User: The target is the urease accessory protein UreE from Halobacteria: MADRIASDTESVATHRLTIETVGRTSRPRLELPAELDLEAGDVVRLTLDGGEYHARVESNLDGALELRGAFDNTRLARSDDGEDRLAAWVDDSGVDPGRSVLLDVLTEGYHYGLREPGERVVYTARDPPDDSLSRIADSLEE

The starting antibody Fv is: VH: QVQLVQSGAEVKKPGASVKVSCKAFGYTFTDYIYHWVRQAPGQGLEWVGWISPANGVTRYAQKFQGRVTMTRDTSISTAYMELSRLRSDDTAVYYCARGIKPGSFIPGSWGQGTMVTVSS VL: DIQMTQSPSSVSASVGDRVTIACQASQYIEVELNWYQQRPGKAPQLLIYAADRLHSGVPSRFSGSGSGTDFTLTINSLQPEDFATYYCQQYYQLPYTFGGGTKLEIK

This is the structural model for those sequences.
């Protein structure tokens, strides 16, 4: 069962991310702090505005990691296809480029939350799914 | 409509304690963050702390740590601030304020204020 | 603690004037700053949050600007009800400190 956890709980690490835009598009991107345990190509669960979405971690030209969109499932996140929920959230929030949002670490490497500064959010933290095939294999060796 | 109604004025002697109440009307009490802010006569505003009624979590300004306690009674939609070991420079109007929306720390709606006078 | 310094401490103006009020933070607060109006004998009322976002129901003659450490509240075409004391407040880090206030008086 997933646990409820508030963004201001001591165990929740919070990072300030600046909203940037890239090239001809106005799509937002969020550079991730280097201390996060992530690699380019990872897909994380991202909670924003009470919805749970999926975002692919990407590398920029300088080698820093960033998020460039959030989508309804992992397939869409990997293909950068469908409605971009991160862009919609930024637009609805009215957070201009150059301003910050807050990234809460709910489950390192797996689940993160975004919120505007000045807001407290209570999340349902998720854990990565078990490798059920590995466990079945282990149990058959008895 | 948002409404916060505070308890009446108090007169206390130095060394005593005071407990001010703030009752919420017209919305779900536990969805919001409640601040306490004070204002000495003729002076500016001073942030005391906040409480989340949903789980009772509090944060206080360090100046008040050890003397202030913020509590709530969710059954009557009421937040409380208690200040102990009162001294004359605690004389002030004490305001409660609710966040502008659920989960916001930005104070938006304010109670009418409670005058607390500390004199010997 | 982040110190918030307002200037001027008081200002005299006439109905119809344009007034600006400054607020300076002792350290970087990005845009996490509120403006409040307090009429005599009344509780404060939120005007602006996030430096430049107008709170619901606040007249459009009020506007905010600034980022980093320097912020400004502007009141265009003053009305009789605008004569009050104005406070800034940062919410970048605890404790959420207020400026010392600026009293706007009728000339």
């Amino acid at each position: 069962m997933a646990d409820r956890i508030a963004s201001d709980t001591e165990s929740v690490a919070t990072h300030r991310l600046t909203i940037e835009t890239v090239g001809r598009t106005s799509r937002p991107r969020l550079e991730l702090p280097a201390e996060l345990d992530l690699e380019a190509g990872d897909v994380v669960r991202l909670t924003l505005d009470g919805g749970e979405y999926h975002a692919r971690v990407e590398s920029n030209l300088d080698g820093a990691l960033e998020l460039r969109g959030a989508f309804d499932n992992t397939r869409l996140a990997r293909s950068d296809d469908g409605e971009d929920r991160l862009a919609a959230w930024v637009d609805d929030s009215g957070v201009d480029p150059g301003r910050s949002v807050l990234l809460d670490v709910l489950t390192e490497g797996y689940h993160y939350g975004l919120r505007e500064p000045g807001e407290r959010v209570v999340y349902t933290a998720r854990d990565p799914p078990d490798d059920s095939l590995s466990r079945i294999a282990d149990s058959l060796e008895e | 409509q948002v409404q916060l109604v505070q308890s009446g004025a108090e007169v206390k002697k130095p060394g005593a304690s005071v407990k001010v109440s703030c009752k919420a009307f017209g919305y779900t009490f536990t969805d919001y963050i409640y601040h306490w802010v004070r204002q000495a006569p003729g002076q500016g505003l001073e942030w005391v702390g906040w409480i989340s009624p949903a789980n009772g979590v509090t944060r206080y300004a360090q100046k008040f740590q050890g003397r202030v306690t913020m509590t709530r009674d969710t059954s009557i939609s009421t937040a409380y601030m208690e200040l102990s070991r009162l001294r004359s420079d605690d004389t002030a109007v004490y305001y409660c304020a609710r966040g502008i929306k659920p989960g916001s720390f930005i104070p938006g709606s304010w109670g009418q204020g409670t005058m607390v006078t500390v004199s010997s | 603690d982040i110190q918030m310094t307002q200037s001027p401490s008081s200002v005299s103006a006439s109905v119809g004037d344009r007034v600006t009020i400054a607020c300076q933070a002792s350290q970087y607060i990005e845009v996490e700053l509120n403006w409040y109006q307090q009429r005599p004998g009344k509780a404060p009322q939120l005007l602006i949050y996030a430096a430049d976002r107008l709170h619901s129901g606040v007249p459009s003659r009020f506007s905010g600007s600034g980022s980093g450490t320097d912020f400004t509240l502007t009141i265009n075409s003053l009305q009789p009800e605008d004569f009050a004391t104005y406070y800034c407040q940062q919410y970048y880090q605890l404790p959420y400190t207020f400026g010392g206030g600026t009293k706007l008086e009728i000339k």

Where does it sit?

Model: It covers the target's E116–R120 loop and nearby R16 and R99. The heavy chain (HC) engages E119 and R120, the light chain (LC) faces R16 and R99, and both meet G118. Each chain is numbered sequentially, and residues without HC or LC belong to the target. Every structure and binding effect here is computed by a prediction model, not measured.

User: What does HC I33Q do?

Model: Predicted binding is greatly reduced. The CDR-H1 isoleucine only grazes R120, yet glutamine leaves no reliable model of the complex. That light contact doesn't explain such a loss, though the isoleucine may support neighbouring loops.

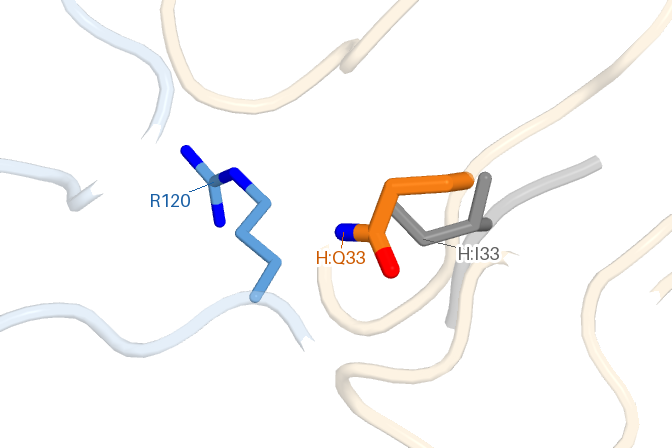
HC I33Q beside R120, with the old side chain gray, the new one orange and target residues blue. Dashes in these pictures mark polar contacts in a single prediction; a bond that most other predictions lack is treated as absent in the text.

User: And HC F105N, in CDR-H3?

Model: It is expected to hurt badly. Phenylalanine lies against G118, E119 and R120 and makes a backbone hydrogen bond with G118. With asparagine, the antibody's placement becomes uncertain, perhaps because a small polar group cannot replace that packing.

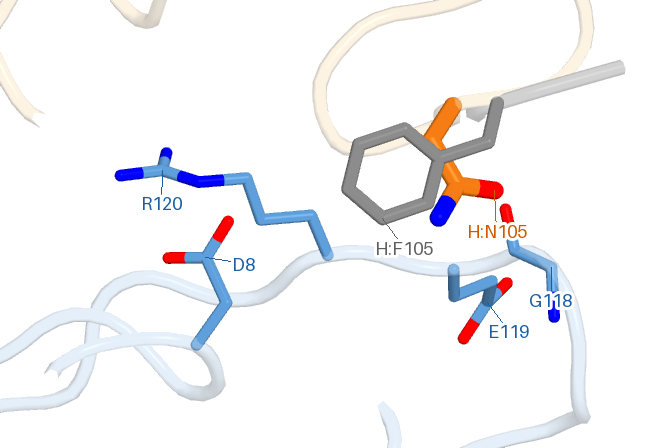
HC F105N with target D8, G118, E119 and R120.

User: What about LC D52W?

Model: It is far inferior to the start by the score. The CDR-L2 aspartate forms a salt bridge with R99, despite lying near the negative D96. Tryptophan removes the charge and adds bulk, and no dependable binding arrangement emerges.

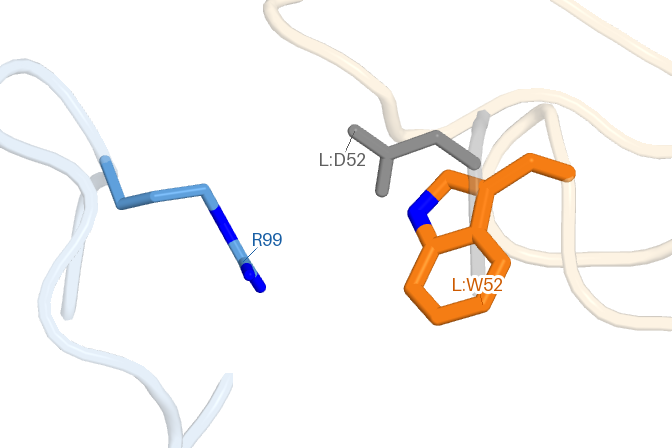
LC D52W with target R99.

User: How does HC F105L fare?

Model: Predicted binding is greatly improved, making this the running best. Leucine keeps the G118 backbone bond and the R120 contact, while giving up packing against E119. Elsewhere, HC W50 settles against R120 and HC R59 gains a salt bridge with D8, though LC E30 stops leaning on R99. Leucine may preserve nonpolar contact while letting its neighbours seat better.

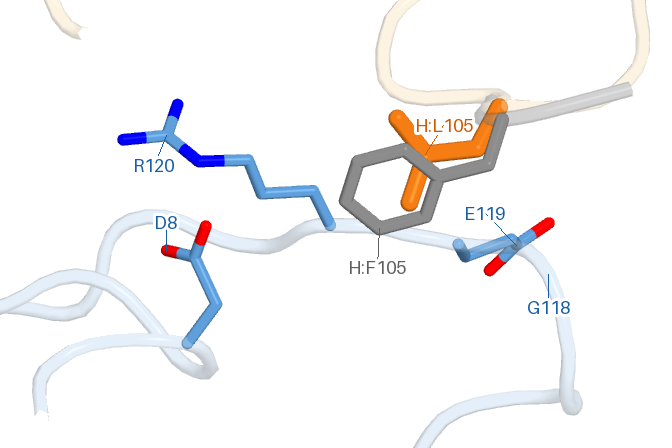
HC F105L with target D8, G118, E119 and R120.

User: Building on that, what does LC D52N give?

Model: Reduced predicted binding. Asparagine is about the same size as aspartate, but offers R99 a neutral hydrogen bond in place of a salt bridge. That suggests the charge itself matters.

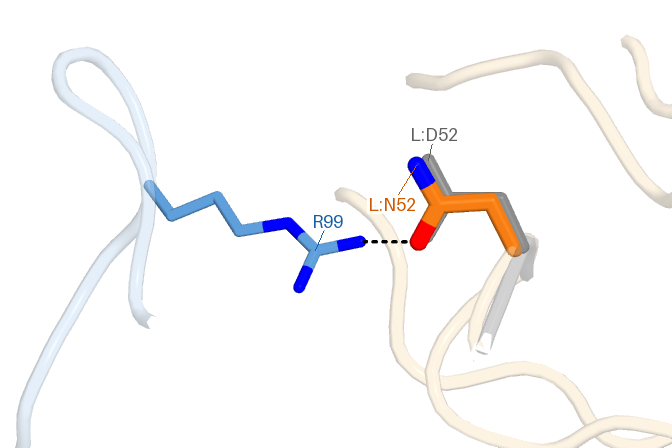
LC D52N with target R99.

User: And LC Y92G?

Model: This mutation is expected to hurt. The CDR-L3 tyrosine rests against R16, whereas glycine has no lasting contact with the target. The arginine probably benefits from a broad ring to lie on.

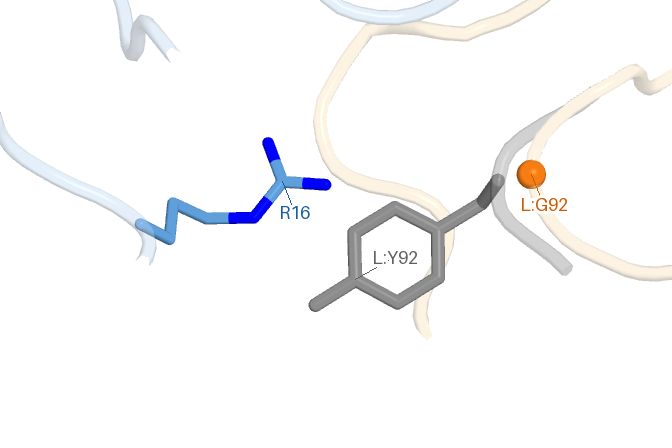
LC Y92G with target R16.

User: What happens with LC D52S?

Model: By the score, it is inferior to the running best. The R99 salt bridge goes, serine finds no stable partner, and added packing of HC L105 against G118 doesn't compensate. All three replacements point to a need for negative charge here.

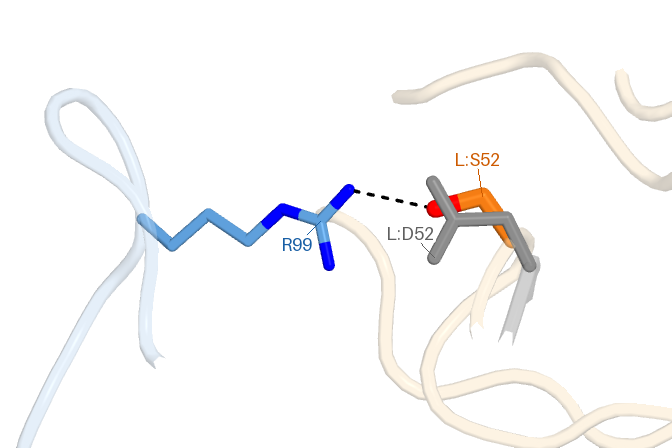
LC D52S with target R99.

User: What about LC E30Y, in CDR-L1?

Model: It is expected to help, and joins HC F105L in the running best. Glutamate has a salt bridge with R16 and both touches and hydrogen-bonds to S100. Tyrosine trades all that for packing against R16. Since LC E32 already pairs with that arginine, a ring may be more useful than a second acid.

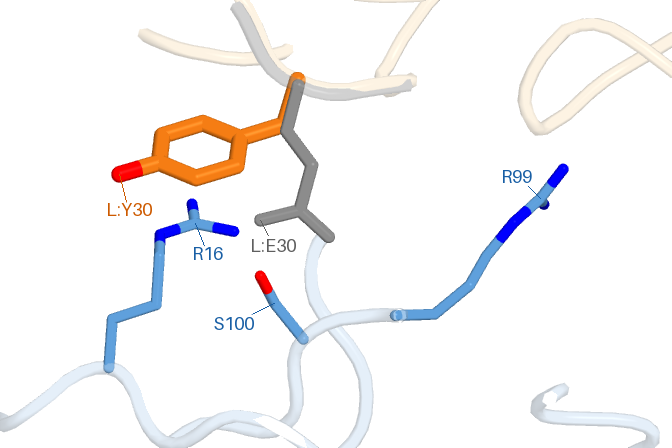
LC E30Y with target R16, R99 and S100.

User: And next door, LC V31E?

Model: Predicted binding is essentially unchanged, so valine stays. Glutamate keeps valine's packing against R99 and adds a salt bridge to it. With LC D52 already serving that arginine, the gain may only offset the cost of stripping water from another charge.

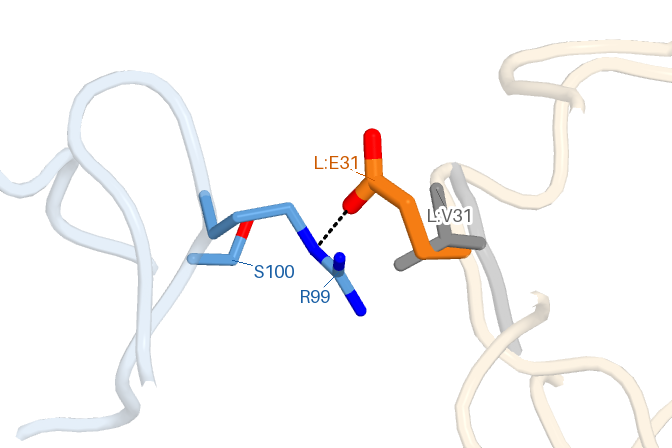
LC V31E with target R99 and S100.

User: How does LC Y30F compare?

Model: It is inferior by the score. Both rings lie against R16, so the contacts don't explain the difference. Tyrosine's hydroxyl appears to matter, although it has no evident hydrogen-bond partner on the target.

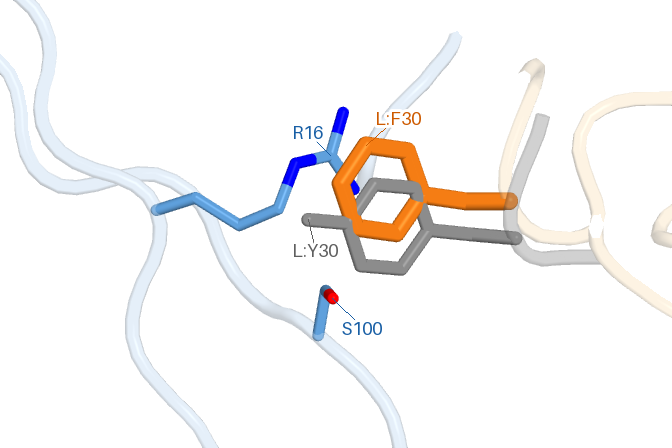
LC Y30F with target R16 and S100.

User: What does the HC I106L trial show?

Model: No real change in predicted binding, and isoleucine is retained. Leucine sits against G118, which isoleucine only brushes, but this closer CDR-H3 contact brings no apparent advantage.

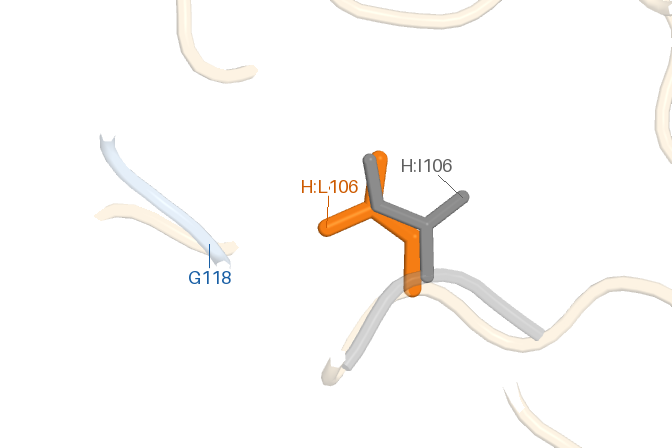
HC I106L with target G118.

User: And HC N55D, in CDR-H2?

Model: Predicted binding is improved, and the mutation enters the running best. Asparagine hardly reaches R120, while aspartate forms a salt bridge with it, and HC V57 now packs there too. The likely benefit is a countercharge for an arginine otherwise held by packing and hydrogen bonds.

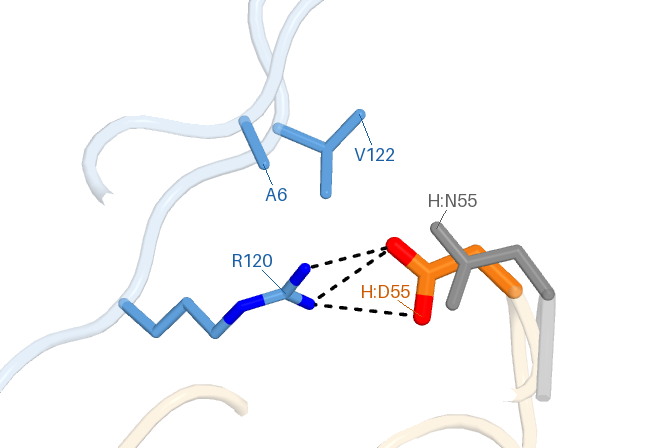
HC N55D with target A6, R120 and V122.

User: What about HC L105Y?

Model: It is about level with the running best by the score, so leucine remains. Tyrosine keeps the backbone bond and the packing against G118 and R120, and also touches E119. A ring evidently fits in this background, so size alone is unlikely to explain leucine's advantage over phenylalanine.

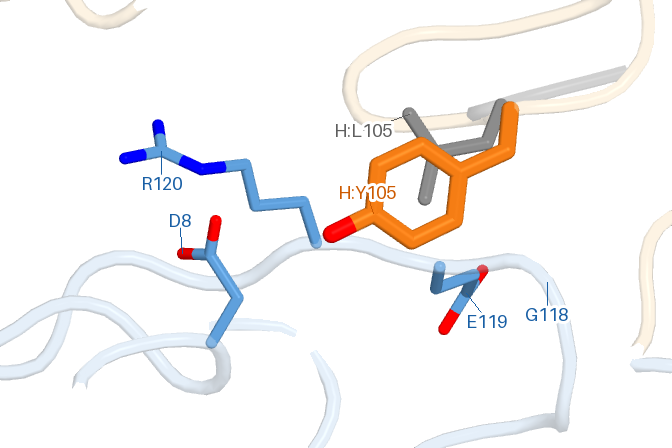
HC L105Y with target D8, G118, E119 and R120.

User: How does LC Y91Q do?

Model: Predicted binding is reduced. Tyrosine covers G118, but glutamine makes no persistent contact, and HC L105 also loses its packing against R120. Glycine leaves the target's backbone exposed, and a ring lying there may steady the adjoining HC contacts.

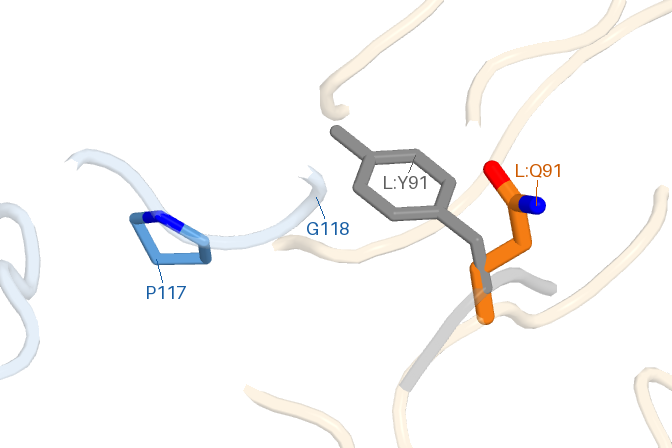
LC Y91Q with target P117 and G118.

User: And LC Y30R?

Model: It is expected to hurt severely. Where tyrosine rests on R16, arginine instead meets T14 and L102, close to the positive R115. The interface rearranges: R120 loses its contacts with HC S52, HC D55 and HC V57, and ends up near the like-charged HC R59. New packing of HC I106 on G118 and LC V31 on R16 doesn't rescue it. Charge repulsion plausibly drives the shift.

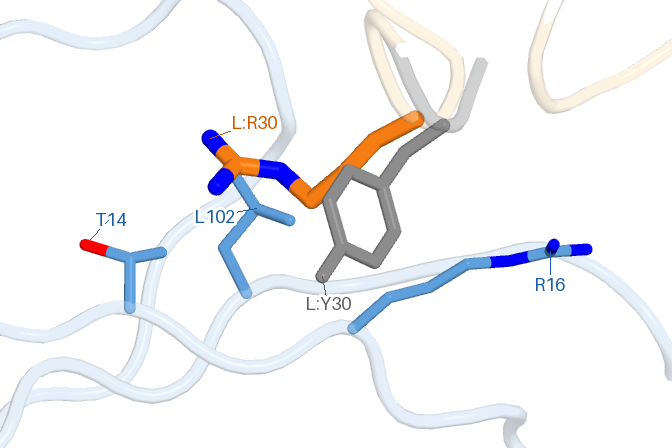
LC Y30R with target T14, R16 and L102, the old binder overlaid on the new pose.

User: Which design is best overall?

Model: The one combining HC N55D/F105L with LC E30Y, which has far better predicted binding than the start and a confidently modelled interface.

Its sequence is: VH: QVQLVQSGAEVKKPGASVKVSCKAFGYTFTDYIYHWVRQAPGQGLEWVGWISPADGVTRYAQKFQGRVTMTRDTSISTAYMELSRLRSDDTAVYYCARGIKPGSLIPGSWGQGTMVTVSS VL: DIQMTQSPSSVSASVGDRVTIACQASQYIYVELNWYQQRPGKAPQLLIYAADRLHSGVPSRFSGSGSGTDFTLTINSLQPEDFATYYCQQYYQLPYTFGGGTKLEIK

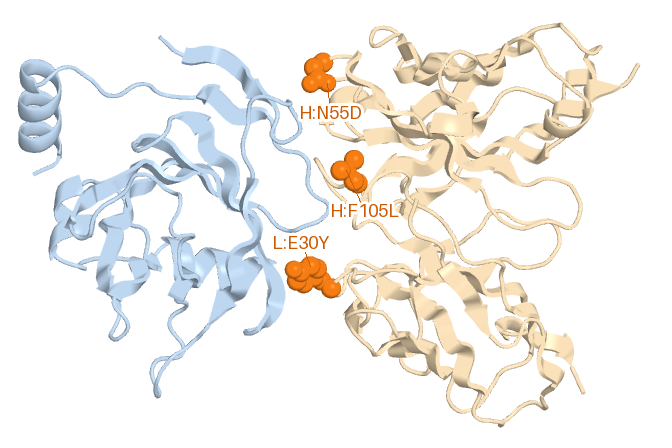
The whole final complex, with the target pale blue, the binder pale orange and side chains that differ from the start as orange spheres.

User: So what does this target want from a binder?

Model: The predictions favor giving each of three target arginines both an acidic partner and a surface to lie against. R120 pairs with HC D55 and hydrogen-bonds to HC S52, amid HC I33, HC W50, HC V57 and HC L105. R16 pairs with LC E32, alongside LC Y30 and LC Y92. R99 pairs with LC D52 and rests on LC V31.

They also favor a close grip on the E116–R120 loop: backbone hydrogen bonds from HC G103 and HC L105, leucine or tyrosine at HC 105, and the LC Y91 ring over G118. Positive side chains suit the target's acids, with HC K101 meeting E116 and E119, LC R53 meeting E116, and HC R59 meeting D8.

They disfavor polar amides at HC 33 and HC 105, losing the charge at LC 52, removing the rings at LC 91 and LC 92, and phenylalanine or especially arginine at LC 30. Extra contacts at LC 31 or HC 106 bring no predicted gain.